Editing a nanobody against the bacterial lipoprotein Pal

The starting design is a 113-residue nanobody that sits against a helix of Pal, the bacterial peptidoglycan-associated lipoprotein.

Target: MGDAFFDLDRSDIRDDAKAAVQKDADWLKRWTSTKVMIEGHCDERGTAEYNLALGERRAQAVRDYLVSLGVAAARVQTVSKGKEQPFCDDKNESCWQQNRRGHFVITAK

Starting design: DVQLVESGGGLVQPGGSLRLSCAASESYISGYAMAWYRQGPGEQRELVAVIVSRGGTGYADSVKGRFTISRDNAKNMVYLLMSNLRPEDTAVYYCNRFEEGPWGQGTQVTVSS

Modelled complex:
């Protein structure tokens, strides 16, 4: 399951993320008993409350795109992690990009 | 066609409390992050509080510990409980989905003796 990455302060699905989410959707349609949680993540910049809401929008954008590709809505849940669970702690663009993602977690098999 | 109506504002003394309500059209808030914003005289609109679809909350530093945001998805309602109000909390308060417009009329909160 590949993750969907975002630009700073954006929640729209990038072209590279569309390709990743298409592969994820194909996998979910092949293994029809599975369920997924989409975690929305942000980099450290901005306030905690802003990033909590931005993370929610990112997770929902990924969920909406999955549903548009044919994945049943009941199989997809979302949660925002804001900036509270970073993947990378360095203060540079390479690290911040790693933190701006919709992260896929399989919750049922 | 979508309607958001803020209410519950008024004149209150410093240290007082108010509960703001945001009534939304059916299905408008379920599944979305909701926010309260405020705009004081001559100021830009600022984000005050956020509640995400599953109930997590976040607050601007200026209101943390004094304001509580909540939601009732079944009733299509969002609330802002404001405690220990200060004159600087005087503003028009607006409710909407996070970073969406259009804006409603808002509800005026005035904190003055």
């Amino acid at each position: 399951m590949g993750d969907a990455f975002f630009d700073l302060d954006r929640s729209d699905i990038r072209d590279d993320a569309k390709a990743a989410v298409q592969k994820d959707a194909d996998w979910l349609k092949r293994w029809t008993s599975t369920k997924v949680m989409i975690e929305g993540h942000c980099d450290e910049r901005g306030t905690a409350e802003y990033n909590l809401a931005l993370g929610e929008r990112r997770a929902q954008a990924v969920r909406d795109y999955l549903v548009s590709l044919g994945v049943a809505a009941a199989r997809v849940q979302t949660v925002s992690k804001g900036k509270e669970q970073p993947f990378c702690d360095d203060k540079n663009e390479s690290c911040w990009q790693q933190n701006r993602r919709g992260h896929f977690v399989i919750t049922a098999k | 066609d979508v309607q958001l109506v803020e209410s519950g504002g008024g004149l209150v003394q410093p240290g007082g409390s108010l509960r703001l309500s945001c009534a939304a059209s059916e299905s408008y808030i379920s599944g979305y992050a909701m926010a309260w914003y405020r705009q004081g005289p001559g100021e830009q609109r600022e984000l005050v509080a956020v509640i995400v679809s599953r109930g997590g909350t976040g607050y601007a530093d200026s209101v943390k510990g004094r304001f509580t945001i909540s939601r009732d998805n079944a009733k299509n309602m969002v609330y802002l409980l404001m405690s220990n109000l200060r004159p600087e909390d005087t503003a028009v308060y607006y409710c909407n989905r996070f970073e969406e417009g259009p804006w409603g009329q808002g509800t005026q909160v005035t904190v003055s003796s």

Numbering runs sequentially along each chain, not by an antibody scheme. The binder's L47, V50 and F98 cover target Y50 and A53, while its A33, V52 and S53 gather around target E56. Binder G31 and A60 make backbone hydrogen bonds to target Q60 and E49 respectively, and binder E100 forms a salt bridge with target R57. All structures, and all gains, losses and ties, are computed rather than measured.

1. Problem: In CDR3, binder F98 rests against target Y50, A53 and R57, and its backbone hydrogen-bonds to that arginine. Is F98->Y a gain, a loss or neutral for binding? Solution: A predicted loss, so the starting design remains the incumbent, the best so far. The variant cannot be placed reliably on Pal. Its added hydroxyl may be costly to bury in a largely nonpolar patch.

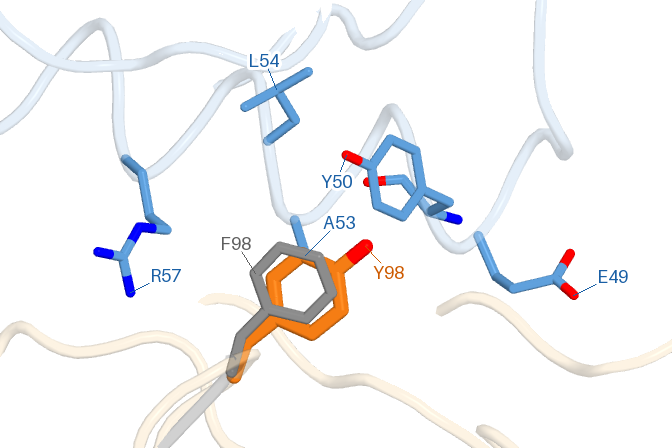
F98->Y is overlaid on the earlier pose, with the old side chain gray, the new one orange, and target E49, Y50, A53, L54 and R57 blue. Only one of the repeated predictions is pictured each time, with dashes for its possible hydrogen bonds; the description keeps to bonds found in a majority of the models.

2. Problem: Binder E99, in CDR3, only grazes target Y50 and R57. Does the E99->M design bind less or more avidly than the incumbent? Solution: More avidly, by prediction, and the edit is kept. M99 lies against both residues, and binder V50 gains contact with target E49. Flexible, nonpolar methionine probably suits the tyrosine ring and the arginine's hydrocarbon stem better than a carboxylate does.

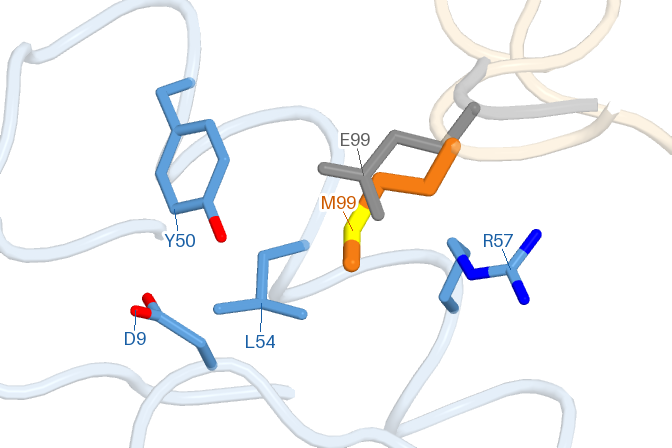
E99->M is shown with target D9, Y50, L54 and R57.

3. Problem: Binder Y59, in CDR2, brushes target E49. Is Y59->D affinity-enhancing, affinity-reducing or affinity-neutral? Solution: Roughly affinity-neutral as modelled, so the incumbent stays. D59 has the same marginal contact, perhaps too remote for the two negative charges to repel much.

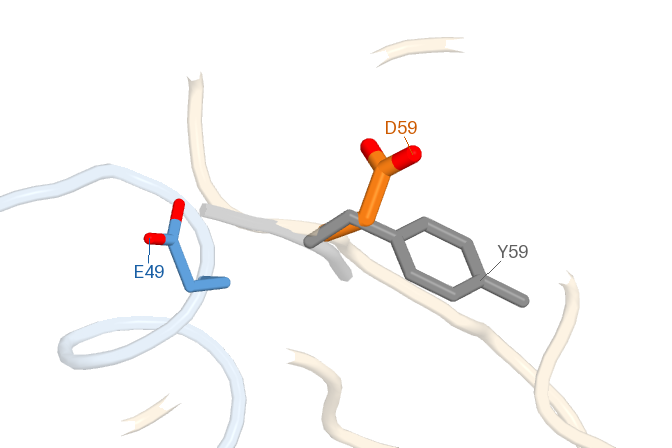
Y59->D appears beside target E49.

4. Problem: Binder S53, in CDR2, hydrogen-bonds to target E56 through both backbone and side chain. Does S53->D damage the interface? Solution: Yes, predicted binding suffers badly, and S53 stays. No dependable pose emerges. Aspartate likely removes a hydrogen-bond donor while setting one negative charge against another.

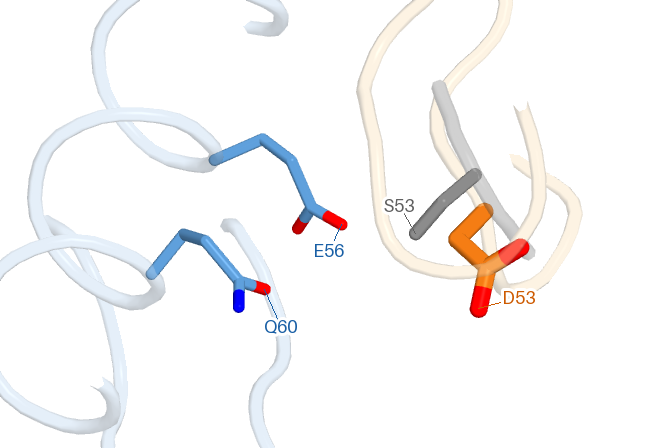
S53->D is shown near target E56 and Q60.

5. Problem: Binder V52, in CDR2, leans on target L52 and E56. Does V52->L give Pal a stronger partner than the incumbent? Solution: Yes, a stronger partner is predicted, and it becomes the incumbent. Leucine keeps both contacts and also reaches target A53. The fuller packing seems to outweigh two losses: binder M99's packing against target Y50, and a hydrogen bond from binder R54 to the backbone of target T78.

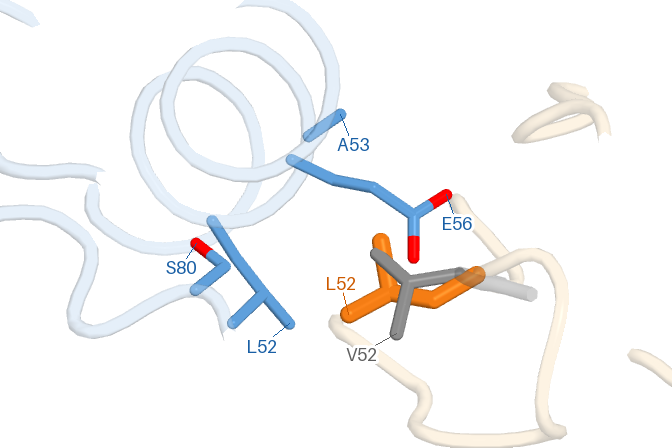
V52->L is drawn among target L52, A53, E56 and S80.

6. Problem: Binder G58, in CDR2, makes glancing contact with target E49 and L52. Should G58->V be labelled gain, loss or neutral? Solution: A large computed loss, and glycine stays. The variant's placement is uncertain. A branched side chain may crowd the interface, or the backbone may need glycine's freedom.

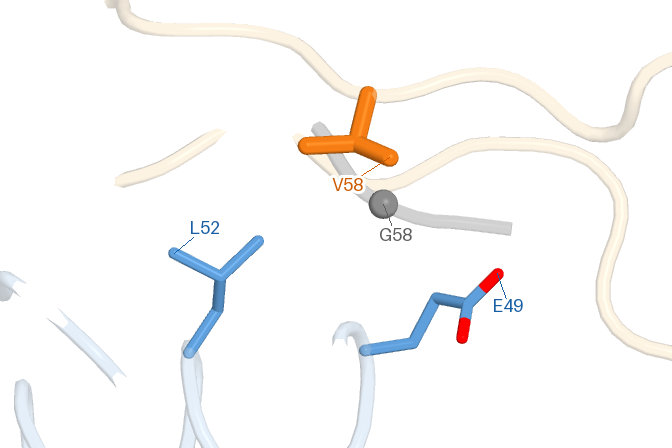
G58->V appears with target E49 and L52.

7. Problem: In CDR1, the backbone of binder G31 hydrogen-bonds to target Q60. Would the G31->S design bind less or more avidly than the incumbent? Solution: Less avidly, as modelled, so the edit is dropped. S31 loses the bond and scarcely meets Q60, possibly because serine shifts the loop's preferred shape.

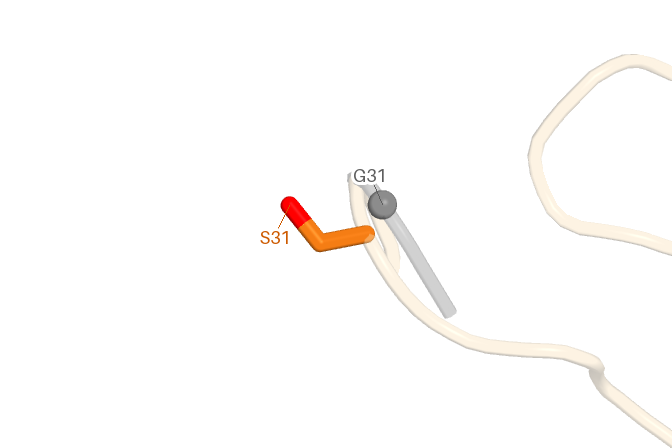
G31->S is shown with no target residue near enough to draw.

8. Problem: In the incumbent, binder F98 nestles among target Y50, A53, L54 and R57, keeping its backbone bond to R57. Does F98->L count as affinity-enhancing, affinity-reducing or affinity-neutral? Solution: Strongly affinity-reducing in the prediction, and F98 stays. No convincing pose is found. Leucine is nonpolar too, which suggests that the ring's breadth and flatness matter.

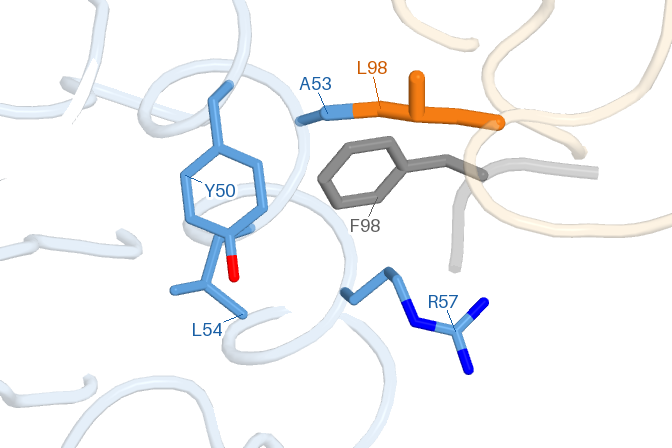
F98->L is drawn with target Y50, A53, L54 and R57.

9. Problem: Binder L52 presses against target L52, A53 and E56. Does L52->S harm the interface? Solution: Yes, binding is expected to suffer greatly, so leucine is retained. The design has no trustworthy placement. Small, polar serine probably leaves bare the surface that leucine covers.

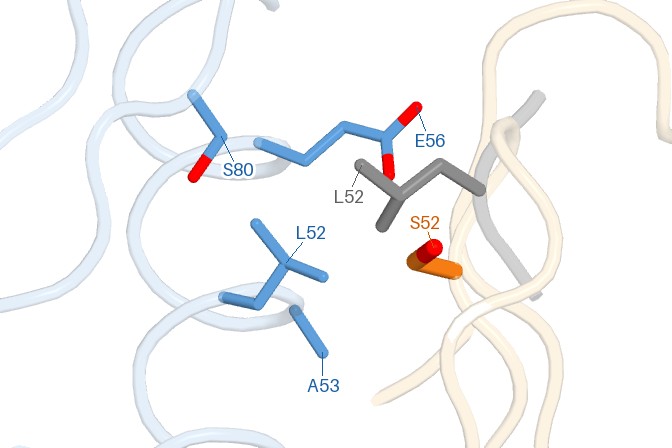
L52->S appears alongside target L52, A53, E56 and S80.

10. Problem: Binder F98 contacts target Y50, A53, L54 and R57. With binder M99 and L52 now in place, does F98->Y offer Pal a stronger partner? Solution: No, a far weaker one is predicted, and the incumbent stands. Again the pose is unresolved, and the intervening edits apparently do nothing to accommodate the hydroxyl.

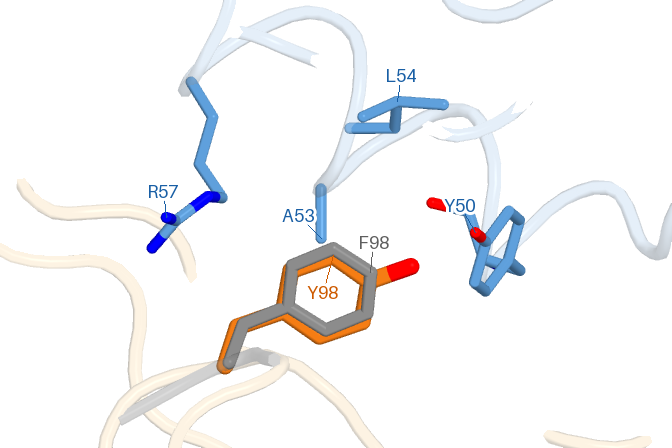
F98->Y is laid onto the earlier design's pose, beside target Y50, A53, L54 and R57.

11. Problem: Binder Y32, in CDR1, only skims target E56. Is Y32->G a gain, a loss or neutral? Solution: A large predicted loss, so Y32 stays. G32 still skims E56, but the backbone bond from binder G31 to target Q60 disappears. The tyrosine may brace the loop, letting it matter despite little direct contact.

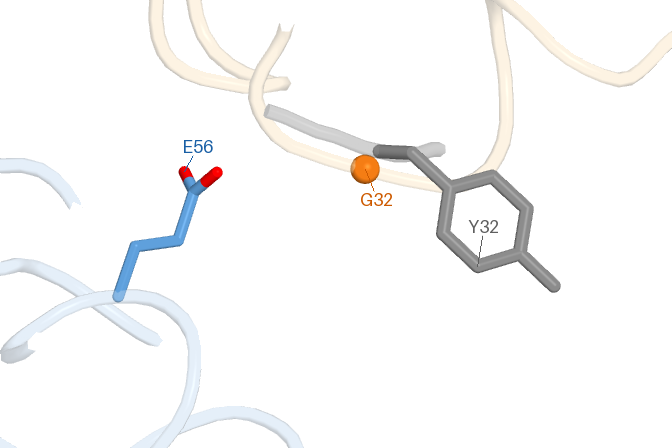
Y32->G is shown with target E56.

12. Problem: The ring of binder F98 spans target Y50, A53, L54 and R57. Does the F98->I design hold Pal less or more avidly than the incumbent? Solution: Much less avidly, by computation, and the edit is discarded. No reliable pose results. Like leucine, isoleucine presumably cannot reproduce the broad aromatic face.

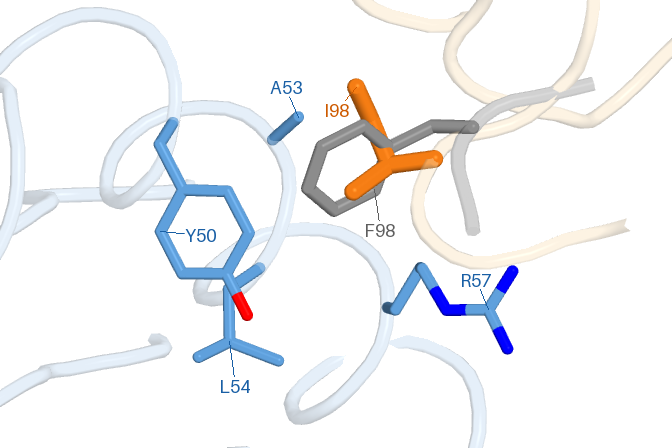
F98->I appears among target Y50, A53, L54 and R57.

13. Problem: Binder Y59 lies just within reach of target E49. Which category fits Y59->F: affinity-enhancing, affinity-reducing or affinity-neutral? Solution: Affinity-enhancing as predicted, and the edit is carried forward. F59 remains marginal to E49, while binder M99 regains its packing against target Y50. The local contacts do not explain the gain, particularly as aspartate here is about neutral.

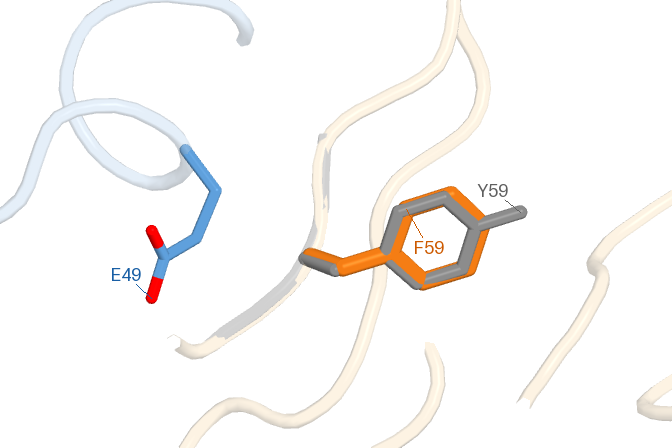
Y59->F is drawn next to target E49.

14. Problem: Binder R54, in CDR2, has only faint contact with target E56 and T78. Does R54->G damage the interface? Solution: Yes, modelled binding suffers, and R54 stays. G54 retains only the faint contact with E56. Arginine may offer an intermittent bond to T78 or attraction to E56, or glycine may loosen the loop.

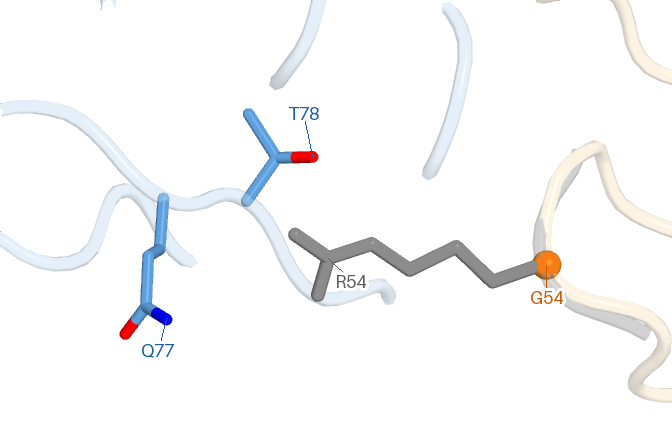
R54->G is shown near target Q77 and T78.

15. Problem: Binder L52 sits against target L52, A53 and E56. Would L52->D make a stronger partner than the incumbent? Solution: No, a much weaker one is expected, so leucine remains. The variant cannot be positioned with confidence. Like serine, aspartate probably sacrifices nonpolar packing, and it would also bring a negative charge near target E56.

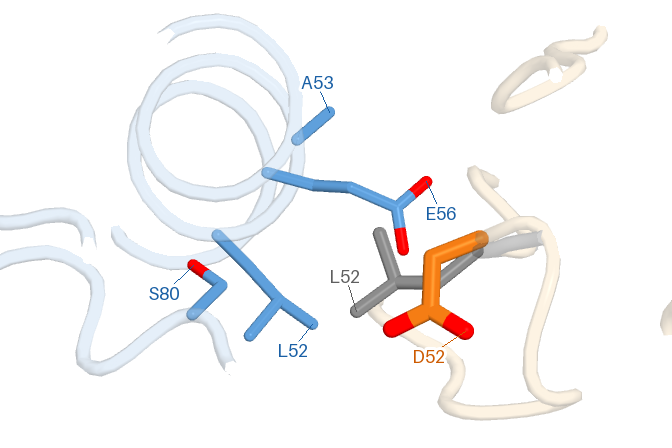
L52->D is superimposed on the earlier pose, with target L52, A53, E56 and S80.

16. Problem: Binder G56, in CDR2, has no consistent contact with Pal. Is G56->K a gain, a loss or neutral for binding? Solution: A predicted gain, and this design becomes the incumbent. K56 lies against target L52. Since that partner is nonpolar, the benefit plausibly comes from lysine's long hydrocarbon stem more than from its charge.

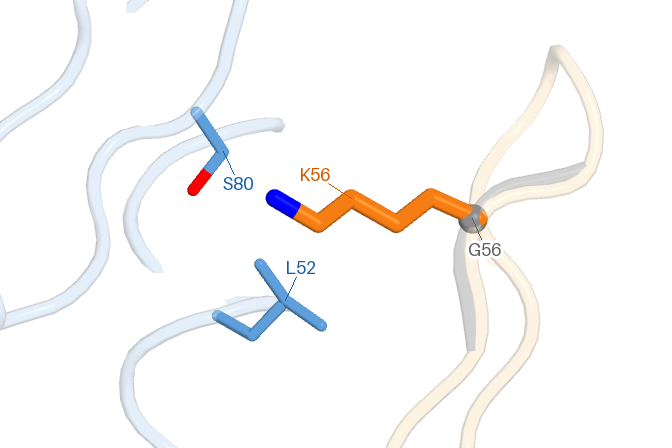
G56->K appears with target L52 and S80.

The best design overall carries E99->M, V52->L, Y59->F and G56->K. It is predicted to bind far better than the start, with a confidently modelled interface.

Final design: DVQLVESGGGLVQPGGSLRLSCAASESYISGYAMAWYRQGPGEQRELVAVILSRGKTGFADSVKGRFTISRDNAKNMVYLLMSNLRPEDTAVYYCNRFMEGPWGQGTQVTVSS

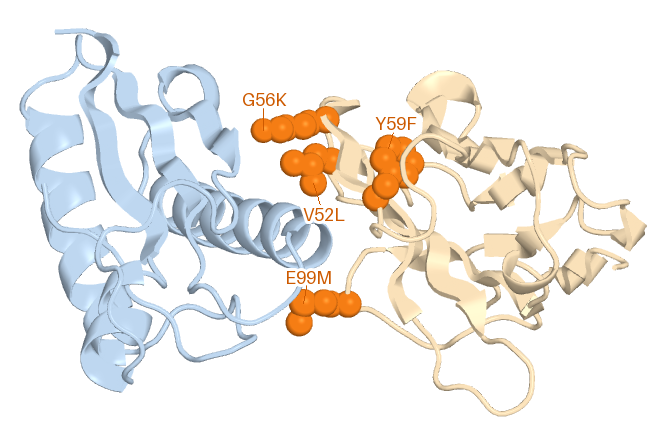
The whole final complex shows Pal in pale blue and the binder in pale orange, with side chains that differ from the start as orange spheres.

The predictions favor a binder that covers Pal's helix with well-fitted nonpolar side chains. Binder position 98 wants phenylalanine over target Y50, A53, L54 and R57, with methionine beside it at 99. Binder position 52 does best with leucine, and lysine at 56 adds further cover for target L52. Phenylalanine is favored at binder position 59, for unclear reasons.

Polar links surround this packing in the final model: binder S53 to target E56, the backbone of binder G31 to target Q60, and binder R54 to the backbone of target T78. The salt bridge from binder E100 to target R57 also persists, though no edit tests it.

On the binder, the predictions argue against tyrosine, leucine or isoleucine at 98, small polar residues at 52, and aspartate facing target E56 from 52 or 53. They also favor keeping G31 and G58 small, and not trimming Y32 or R54 to glycine, even when their direct contact looks slight.